Q: The target is a bacterial glutathione S-transferase: MITIYGKRSSGNCYKLQLLLDQLGRDYRWVEVDSTQGETRTAEYLAKNPNGKVPLLELDDGRRLAESNAILCYLAEGTPLLPSDAWLRAQTLQWLFFEQYSHEPYIAVARFISLYLPADHSRQVELPKLHAQGAKALAVMEAHLVSHAWLAGDRYSIADIALYAYTHCAADGGFDLAVYPSVSAWLAHVKAQPGHSPLQH

The starting minibinder is: GDRLAPLGRVLERYASRSGVADFFLRLFRAMRRKGRSDEQIIRTFVVMYEAFAEDPEPEDREFLAELAEVLERLQ

Here is the predicted structure of the unmutated complex.
């Protein structure tokens, strides 16, 4: 049985919950609260020197960090990661977009808004985070106006990766009503068999 | 007429000189083809304008300035 070290309320960890639930795979979950310094202990850093969640651990002791890399590993050989070289590259293109252009703004805006006090010095970051996150959502909108899914014509780990922080982007101050195709796509992802909700 | 003709015109004018304008034009055409209402398109483009105007690239500044004037009239 595989083990996921994660925080149930983290969008990056939620990517793995959603995938594993939709694959019908059994897994053990070990809650690690990064907001309480639990990823910075000597014990955790020995497992993941970057000190972040999620972390995948196999029964043989091998470990893999980075949520999008773990998605690729777990989805290998399933319909959720295409085997066709071009479709696979398009799927990876969206994973890199998520990691570089989307998550650093939308996830950070959510963290500041939910977990930091209103007078915290980081509150000054929000205008730029909102601007960059809005650009990422506009890229998604432009694609989804004419496509049902992000990569190719079927549900994939590209959709799982982008859904994780998009569906809760309002927590960070984003108004999804201005992105009608993104909003419709969120409903389509939520309707997929085996969909499970983000937890607190 | 076409309430959004001024928006289409500014996007077309700048599409060859600004990658942002080219992107906005493709989205505008896609939303029109999809049958999105004029109000929805204006609302979406106001948000997009604000996002790209926060820290604009030099090559986009003239486009964004003219876009702002058009969006103000449509609101």
């Amino acid at each position: 049985m595989i083990t996921i070290y994660g925080k149930r309320s983290s969008g990056n960890c939620y990517k793995l919950q959603l995938l594993l639930d939709q694959l019908g795979r059994d897994y053990r979950w070990v809650e690690v609260d990064s907001t309480q310094g639990e990823t910075r202990t000597a014990e955790y850093l020995a497992k993941n020197p970057n000190g972040k969640v999620p972390l995948l651990e196999l029964d043989d002791g091998r470990r893999l960090a980075e949520s999008n890399a773990i998605l690729c590993y777990l989805a290998e050989g399933t319909p959720l990661l295409p085997s066709d070289a071009w479709l696979r590259a398009q799927t990876l293109q969206w994973l890199f977009f998520e990691q570089y252009s989307h998550e650093p703004y939308i996830a950070v805006a959510r963290f500041i808004s939910l977990y930091l006090p209103a007078d915290h010095s980081r509150q000054v970051e929000l205008p730029k985070l909102h601007a960059q996150g809005a650009k990422a959502l506009a890229v998604m909108e432009a694609h989804l106006v004419s496509h049902a899914w992000l990569a190719g014509d079927r549900y994939s780990i590209a959709d799982i990766a982008l859904y994780a922080y998009t569906h809760c982007a309002a927590d960070g101050g984003f108004d999804l009503a201005v992105y009608p195709s993104v909003s419709a796509w969120l409903a389509h992802v939520k309707a997929q068999p085996g969909h499970s909700p983000l937890q607190h | 007429g076409d309430r959004l003709a001024p928006l289409g015109r500014v996007l077309e004018r700048y599409a060859s000189r600004s990658g942002v304008a080219d992107f906005f034009l493709r989205l505008f055409r896609a939303m029109r083809r999809k049958g999105r209402s004029d109000e929805q398109i204006i609302r979406t483009f106001v948000v997009m304008y604000e996002a790209f105007a926060e820290d604009p690239e030099p090559e986009d500044r003239e486009f964004l300035a003219e876009l702002a004037e058009v969006l103000e009239r449509l609101q």

A: All structures and outcomes here are computed predictions about the binding interface, not measurements.

Q: The first round is F52W, in the binder's third helix, where F52 rests against the target's K135. Could you tell me if this is predicted to weaken binding?

A: Not weaker; the predicted binding is much stronger, in fact. W52 keeps K135 and also reaches the target's A138, so its larger ring probably covers more of that helix. Binder K34 and R43 lose some packing, but F52W goes into the working design.

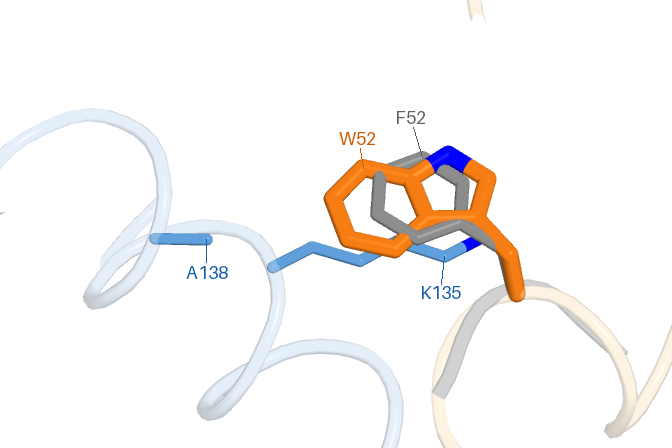
F52W is shown with the old side chain in gray, the new one in orange, and target K135 and A138 in blue. The close-ups each come from a single predicted structure, whose polar contacts are dashed; the text follows the consensus of the predictions, so the two can differ.

Q: Say we add M48I and W52E. Binder M48 touches target A138, while W52 spans K135 and A138. Gain, loss, or no real change?

A: A large predicted loss. I48 still meets A138, while E52 gives it up and forms a salt bridge with K135. An exposed charge pair may be poor compensation for a broad ring, though M48I could share the blame. Neither is kept.

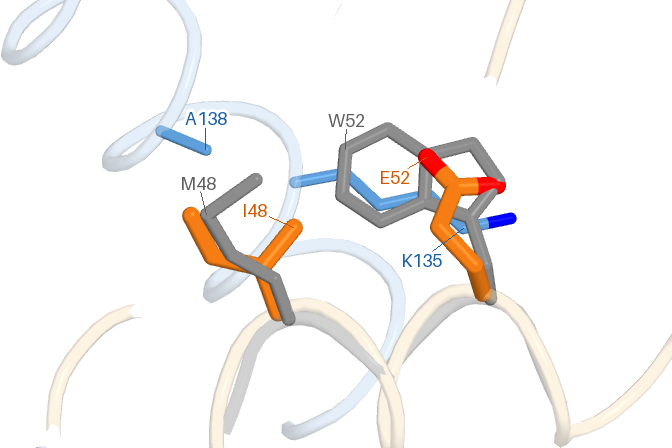
W52E and M48I appear beside target K135 and A138.

Q: Binder Q40 hydrogen-bonds to the backbone of target A177 and touches P180. True or false: Q40V, with W52D replacing the ring over K135 and A138, weakens binding.

A: True, it is predicted to be far weaker, and the variant has no reliable placement on the target. Valine's side chain cannot hydrogen-bond and aspartate offers little nonpolar surface, so either could be responsible.

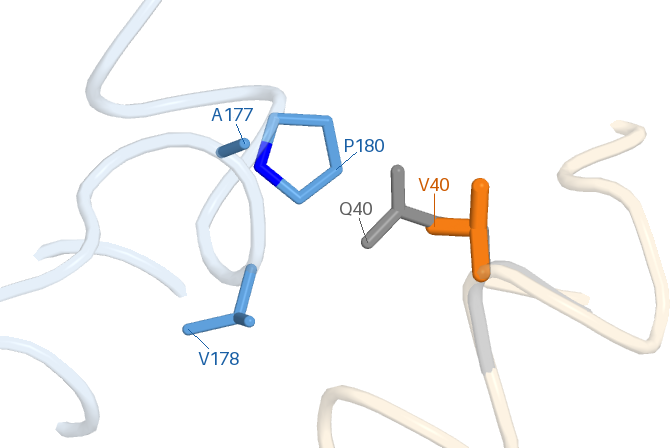
Q40V is overlaid on the earlier design's pose, near target A177, V178 and P180.

Q: Might L27F with V47Y make a weaker binder? L27, in the binder's second helix, touches target A142, and V47, in the third, touches V178.

A: Yes, much weaker in the prediction. Yet F27 adds target E141, and Y47 adds A134, Y179 and D175, with a hydrogen bond to the D175 backbone. Meanwhile binder F23 loses A138 and binder M31 loses P180, so the added bulk may displace its neighbours. The working design stands.

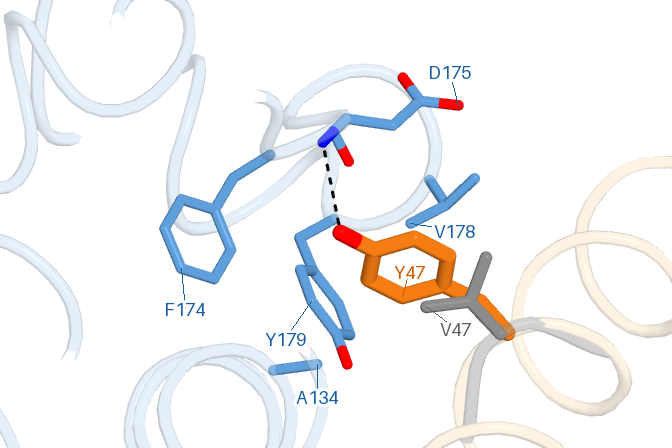
V47Y is shown among target A134, F174, D175, V178 and Y179.

Q: Binder F23, in the second helix, lies across target A138, V139 and A142, and T44, in the third, hydrogen-bonds to the V178 backbone. Suppose we make F23V and T44Y: gain, loss, or neither?

A: A large predicted loss, with no dependable binding arrangement. Valine probably covers too little of the helix, and tyrosine may be too long to replace threonine's bond, but their effects cannot be separated.

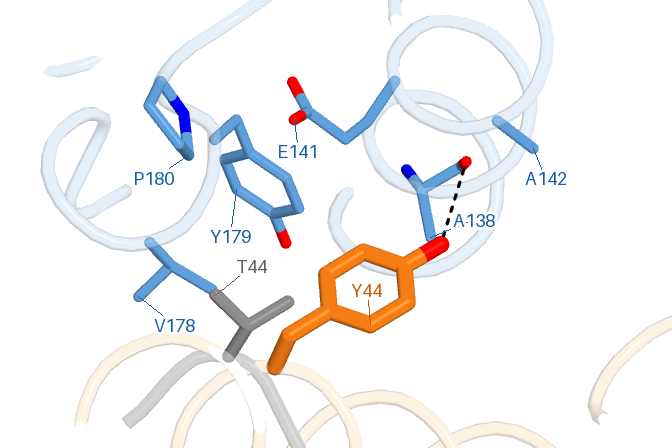
T44Y is drawn with target residues including E141, V178, Y179 and P180.

Q: E54, in the binder's third helix, touches target P127 and A131. True or false: E54Q weakens binding.

A: False; predicted binding barely shifts. Q54 keeps only A131, binder M31 loses P180, and binder R43 gains a salt bridge to target D175. These changes may offset one another, or the charge at 54 may matter little. The working design keeps E54.

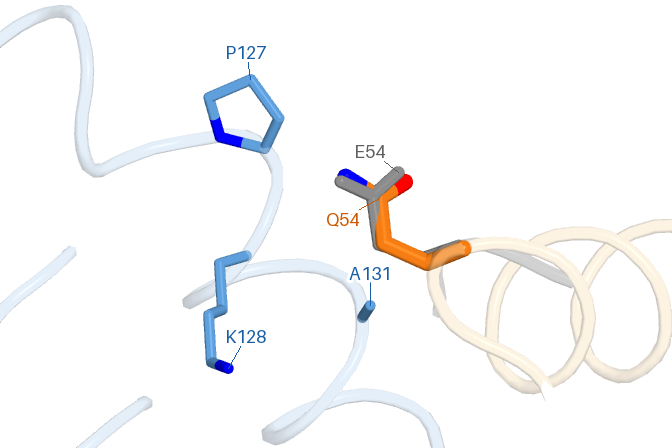
E54Q sits beside target P127, K128 and A131.

Q: The binder's loop residue R36 touches target P180 and hydrogen-bonds to S181, while Q40 meets A177 and P180. I wonder whether R36K with Q40E is weaker.

A: Yes, it is expected to be far weaker, and its position on the target is uncertain. Both swaps look mild, but glutamate cannot donate a hydrogen bond as glutamine can, and lysine lacks arginine's flat tip. Either difference might matter.

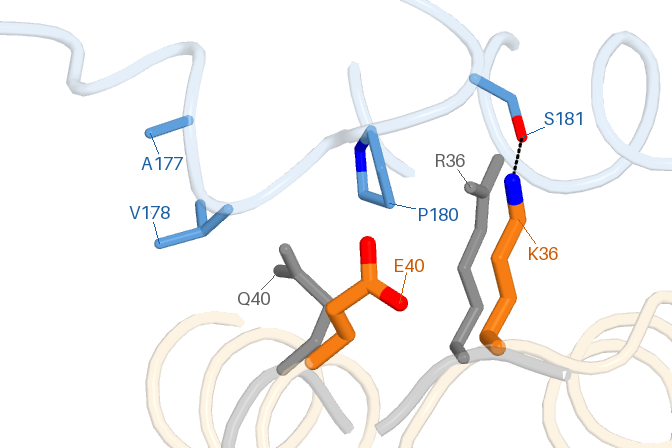
R36K and Q40E are shown with target A177, V178, P180 and S181.

Q: Say F23I alone replaces the binder's ring over target A138, V139 and A142. Gain, loss, or no real change?

A: Loss, and a large one in the prediction, with no convincing bound structure. This time position 23 is isolated. Isoleucine is hydrophobic too, so these small target side chains seem to need phenylalanine's reach and flat face.

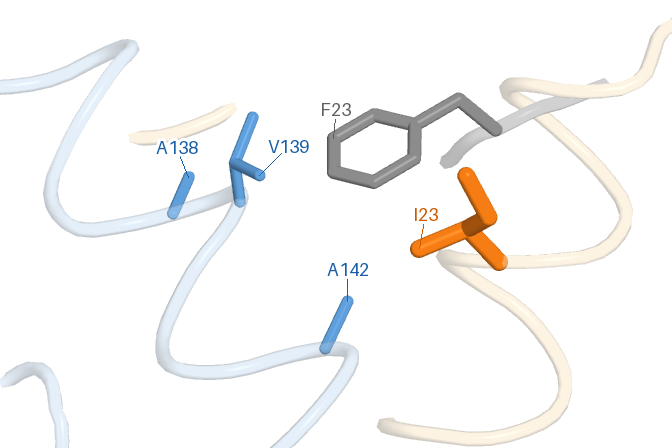
F23I faces target A138, V139 and A142.

Q: True or false: R36F with V47A weakens binding. Binder R36 contacts target P180 and S181, and V47 rests on V178.

A: False, predicted binding becomes stronger. F36 stays on P180 without the S181 hydrogen bond, and A47 still touches V178. Binder L27, K34 and A51 gain target E141, V145 and A134, respectively. Aromatic rings sit well against proline, and alanine may let the helices settle closer, though neither can be credited alone. Both join the working design.

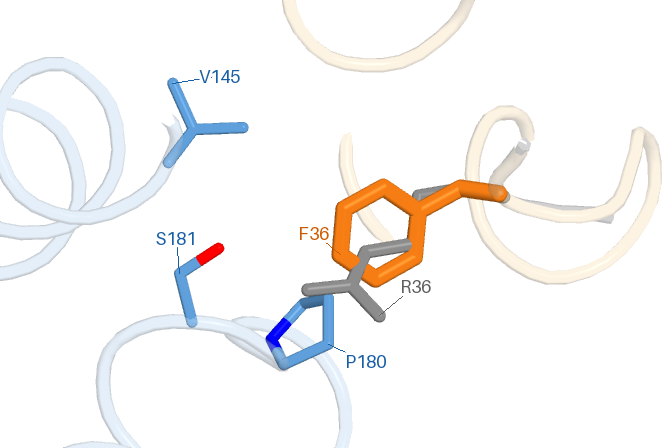
R36F appears with target V145, P180 and S181.

Q: Would Q40E with W52V make a weaker binder? Q40 still holds target A177 and P180, and W52 covers K135 and A138.

A: Yes, far weaker as modelled, and no trustworthy complex emerges. The likely costs are a missing hydrogen-bond donor at 40 and a much smaller packing surface at 52, in unknown proportions.

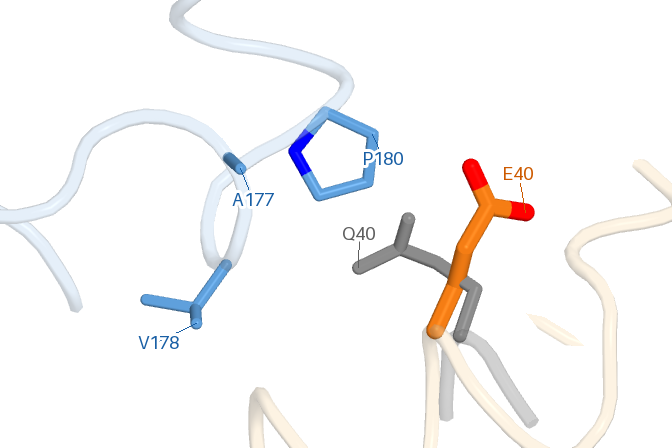
Q40E is shown near target A177, V178 and P180.

Q: R43, in the binder's third helix, only grazes target V178. Say we introduce R43E: gain, loss, or little change?

A: A large predicted loss. E43 also just brushes V178, but binder Q40 loses both its A177 hydrogen bond and its P180 contact. A negative charge near the target's D175 may push this part of the binder away from the loop. R43 stays.

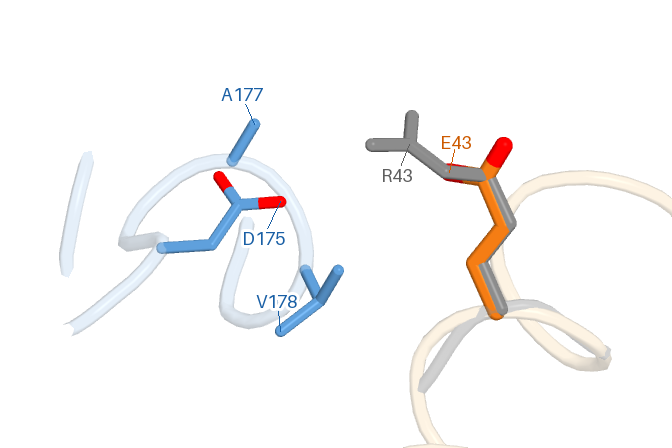
R43E is drawn beside target D175, A177 and V178.

Q: Binder M31, in the second helix, and F36 both lean on target P180. True or false: M31K with F36W weakens binding.

A: True, predicted binding falls sharply, and the binder cannot be placed with confidence. Lysine may bring a charge into the nonpolar cluster around the proline, or tryptophan may overcrowd it.

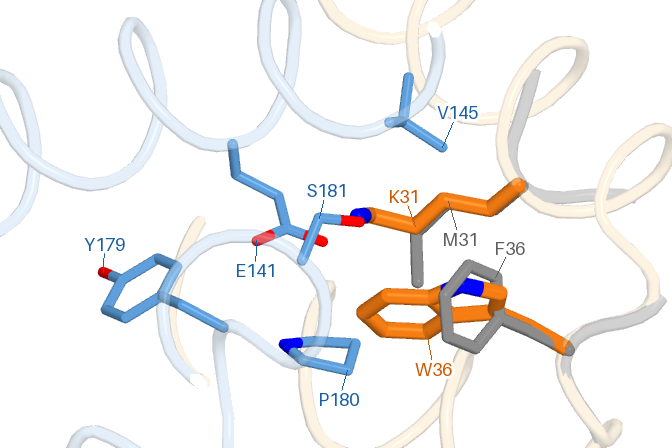
F36W and M31K are overlaid on the earlier design's pose, with target E141, V145, Y179, P180 and S181.

Q: Can you tell me if F23V with A51Y is weaker? Binder F23 covers target A138, V139 and A142, and A51, in the third helix, meets A131 and A134.

A: Yes, much weaker by prediction, with no clear way of docking. Losing the ring at 23 could be enough, judging by F23I, and tyrosine may also be too large for alanine's space.

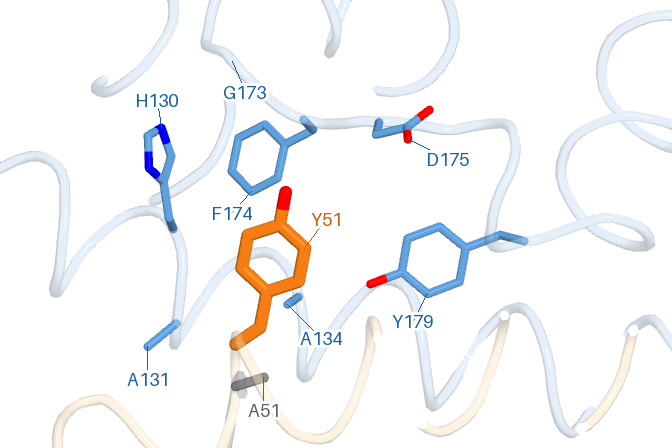
A51Y is shown among target residues including A131, A134, F174 and Y179.

Q: Suppose we put A30E into the binder's second helix, where A30 touches target V145. Gain, loss, or no real change?

A: No real change is predicted. E30 still touches V145, and binder L27 now reaches it too. The position probably lies at the rim, where a charge can point into water. The working design retains A30.

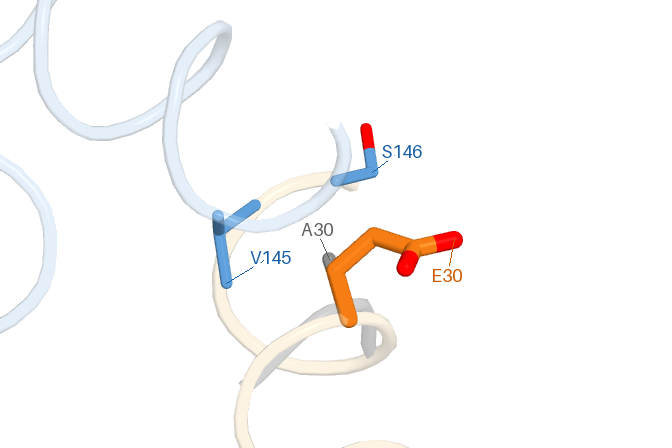
A30E lies beside target V145 and S146.

Q: Binder L27 sits against target E141 and A142, and R43 skims V178. True or false: L27K with R43K weakens binding.

A: True, it is computed to be far weaker, and the bound arrangement is unresolved. Lysine might seem a good partner for E141, but leucine's nonpolar packing may be worth more. R43K preserves the charge, yet could also contribute.

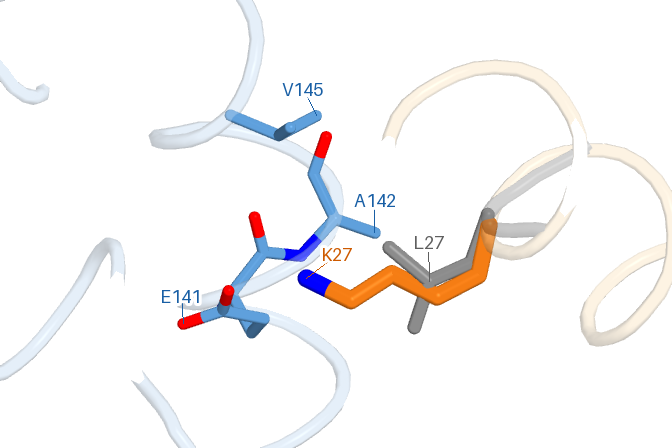
L27K is overlaid on the earlier design's pose, next to target E141, A142 and V145.

Q: I wonder if T44D with A51T weakens it. Binder T44 bonds to the backbone of target V178, and A51 nestles against A131 and A134.

A: Yes, predicted binding is much weaker, with no credible fit to the target. Aspartate lacks threonine's hydroxyl donor, and a branched residue at 51 may crowd the target helix. Either could explain it.

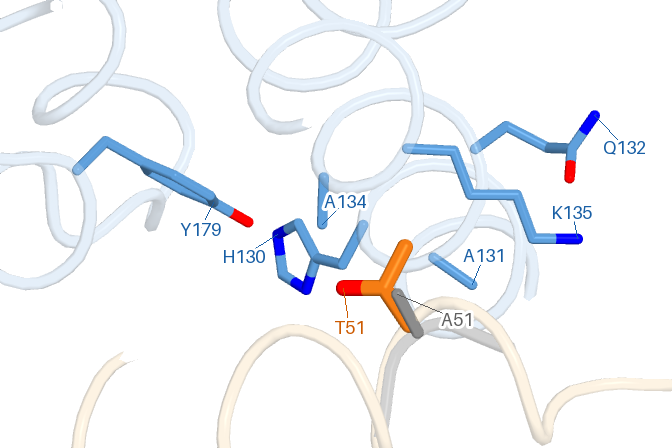
A51T is overlaid on the earlier design's pose, among target residues including A131, A134 and K135.

Q: Say we make Q40M and E54Y. Binder Q40 bonds to target A177 and touches P180, and E54 touches P127 and A131. Gain, loss, or neither?

A: A predicted gain. M40 gives up the hydrogen bond but keeps P180, while Y54 holds P127 and A131 and adds K128. Methionine may suit the nonpolar surroundings of P180, and tyrosine can lie along proline and lysine carbons. Their shares are unknown, and both enter the working design.

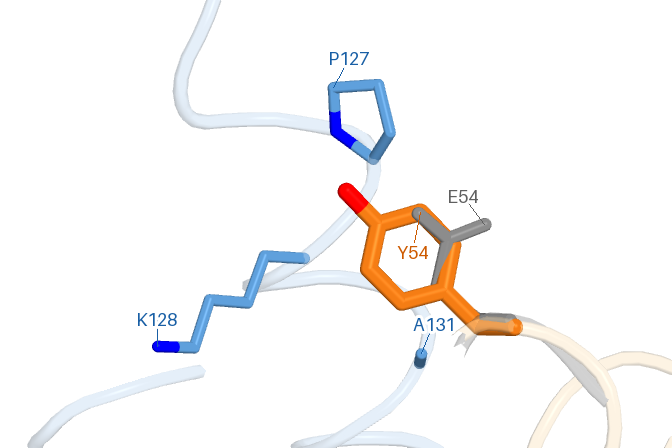
E54Y is shown against target P127, K128 and A131.

Q: True or false: W52E with Y54I weakens binding. Binder W52 covers target K135 and A138, and Y54 spans P127, K128 and A131.

A: True, it becomes far weaker in the prediction. E52 again forms a salt bridge with K135 but loses A138, I54 keeps only A131, and binder A51 loses A134. Removing both rings probably uncovers too much of the helix, and neither mutation is kept.

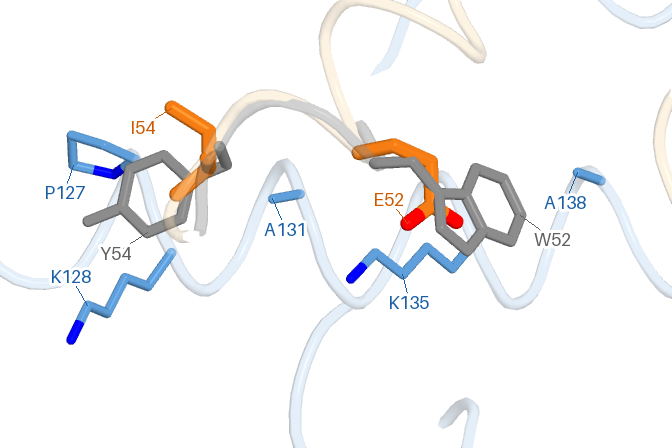
Y54I and W52E appear with target P127, K128, A131, K135 and A138.

Q: Which design comes out best overall?

A: The one carrying R36F, Q40M, V47A, F52W and E54Y. It has a confidently modelled interface and is predicted to bind far better than the start: GDRLAPLGRVLERYASRSGVADFFLRLFRAMRRKGFSDEMIIRTFVAMYEAWAYDPEPEDREFLAELAEVLERLQ

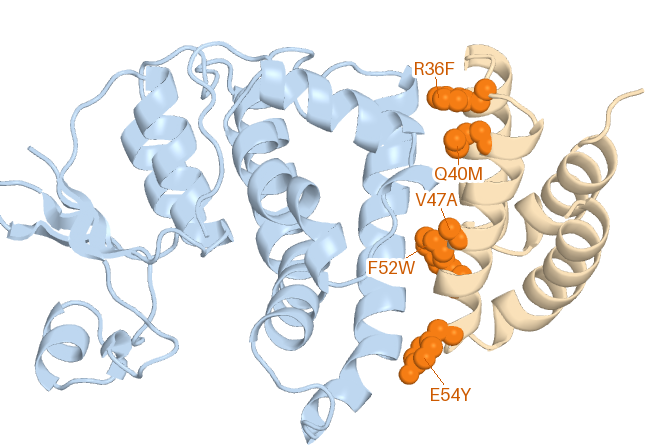
The final complex shows the target in pale blue and the binder in pale orange, with side chains that differ from the start as orange spheres.

Q: So what does this target want from a binder?

A: The predictions favor broad, mostly nonpolar cover of the target's helix from P127 to V145. On the binder, that means aromatic rings: F23 over A138, V139 and A142, W52 over K135 and A138, and Y54 by P127 and K128. Single mutations support the first two, while Y54 is supported only alongside M40. Binder L27 and M48 fill in nearby, and the favored design has small alanines at 47 and 51.

Around the target's V178 and P180, the predictions favor a nonpolar cluster of binder M31, F36 and M40, with T44 hydrogen-bonding to the backbone. Binder position 30 tolerates glutamate, but position 43, near target D175, does not. Avoid that charge and the loss of the ring at 23. On the less certain evidence of paired mutations, also avoid bulk at 47 or 51, lysine at 27 or 31, acids at 40 or 44, and small or acidic residues at 52, even when they offer a salt bridge.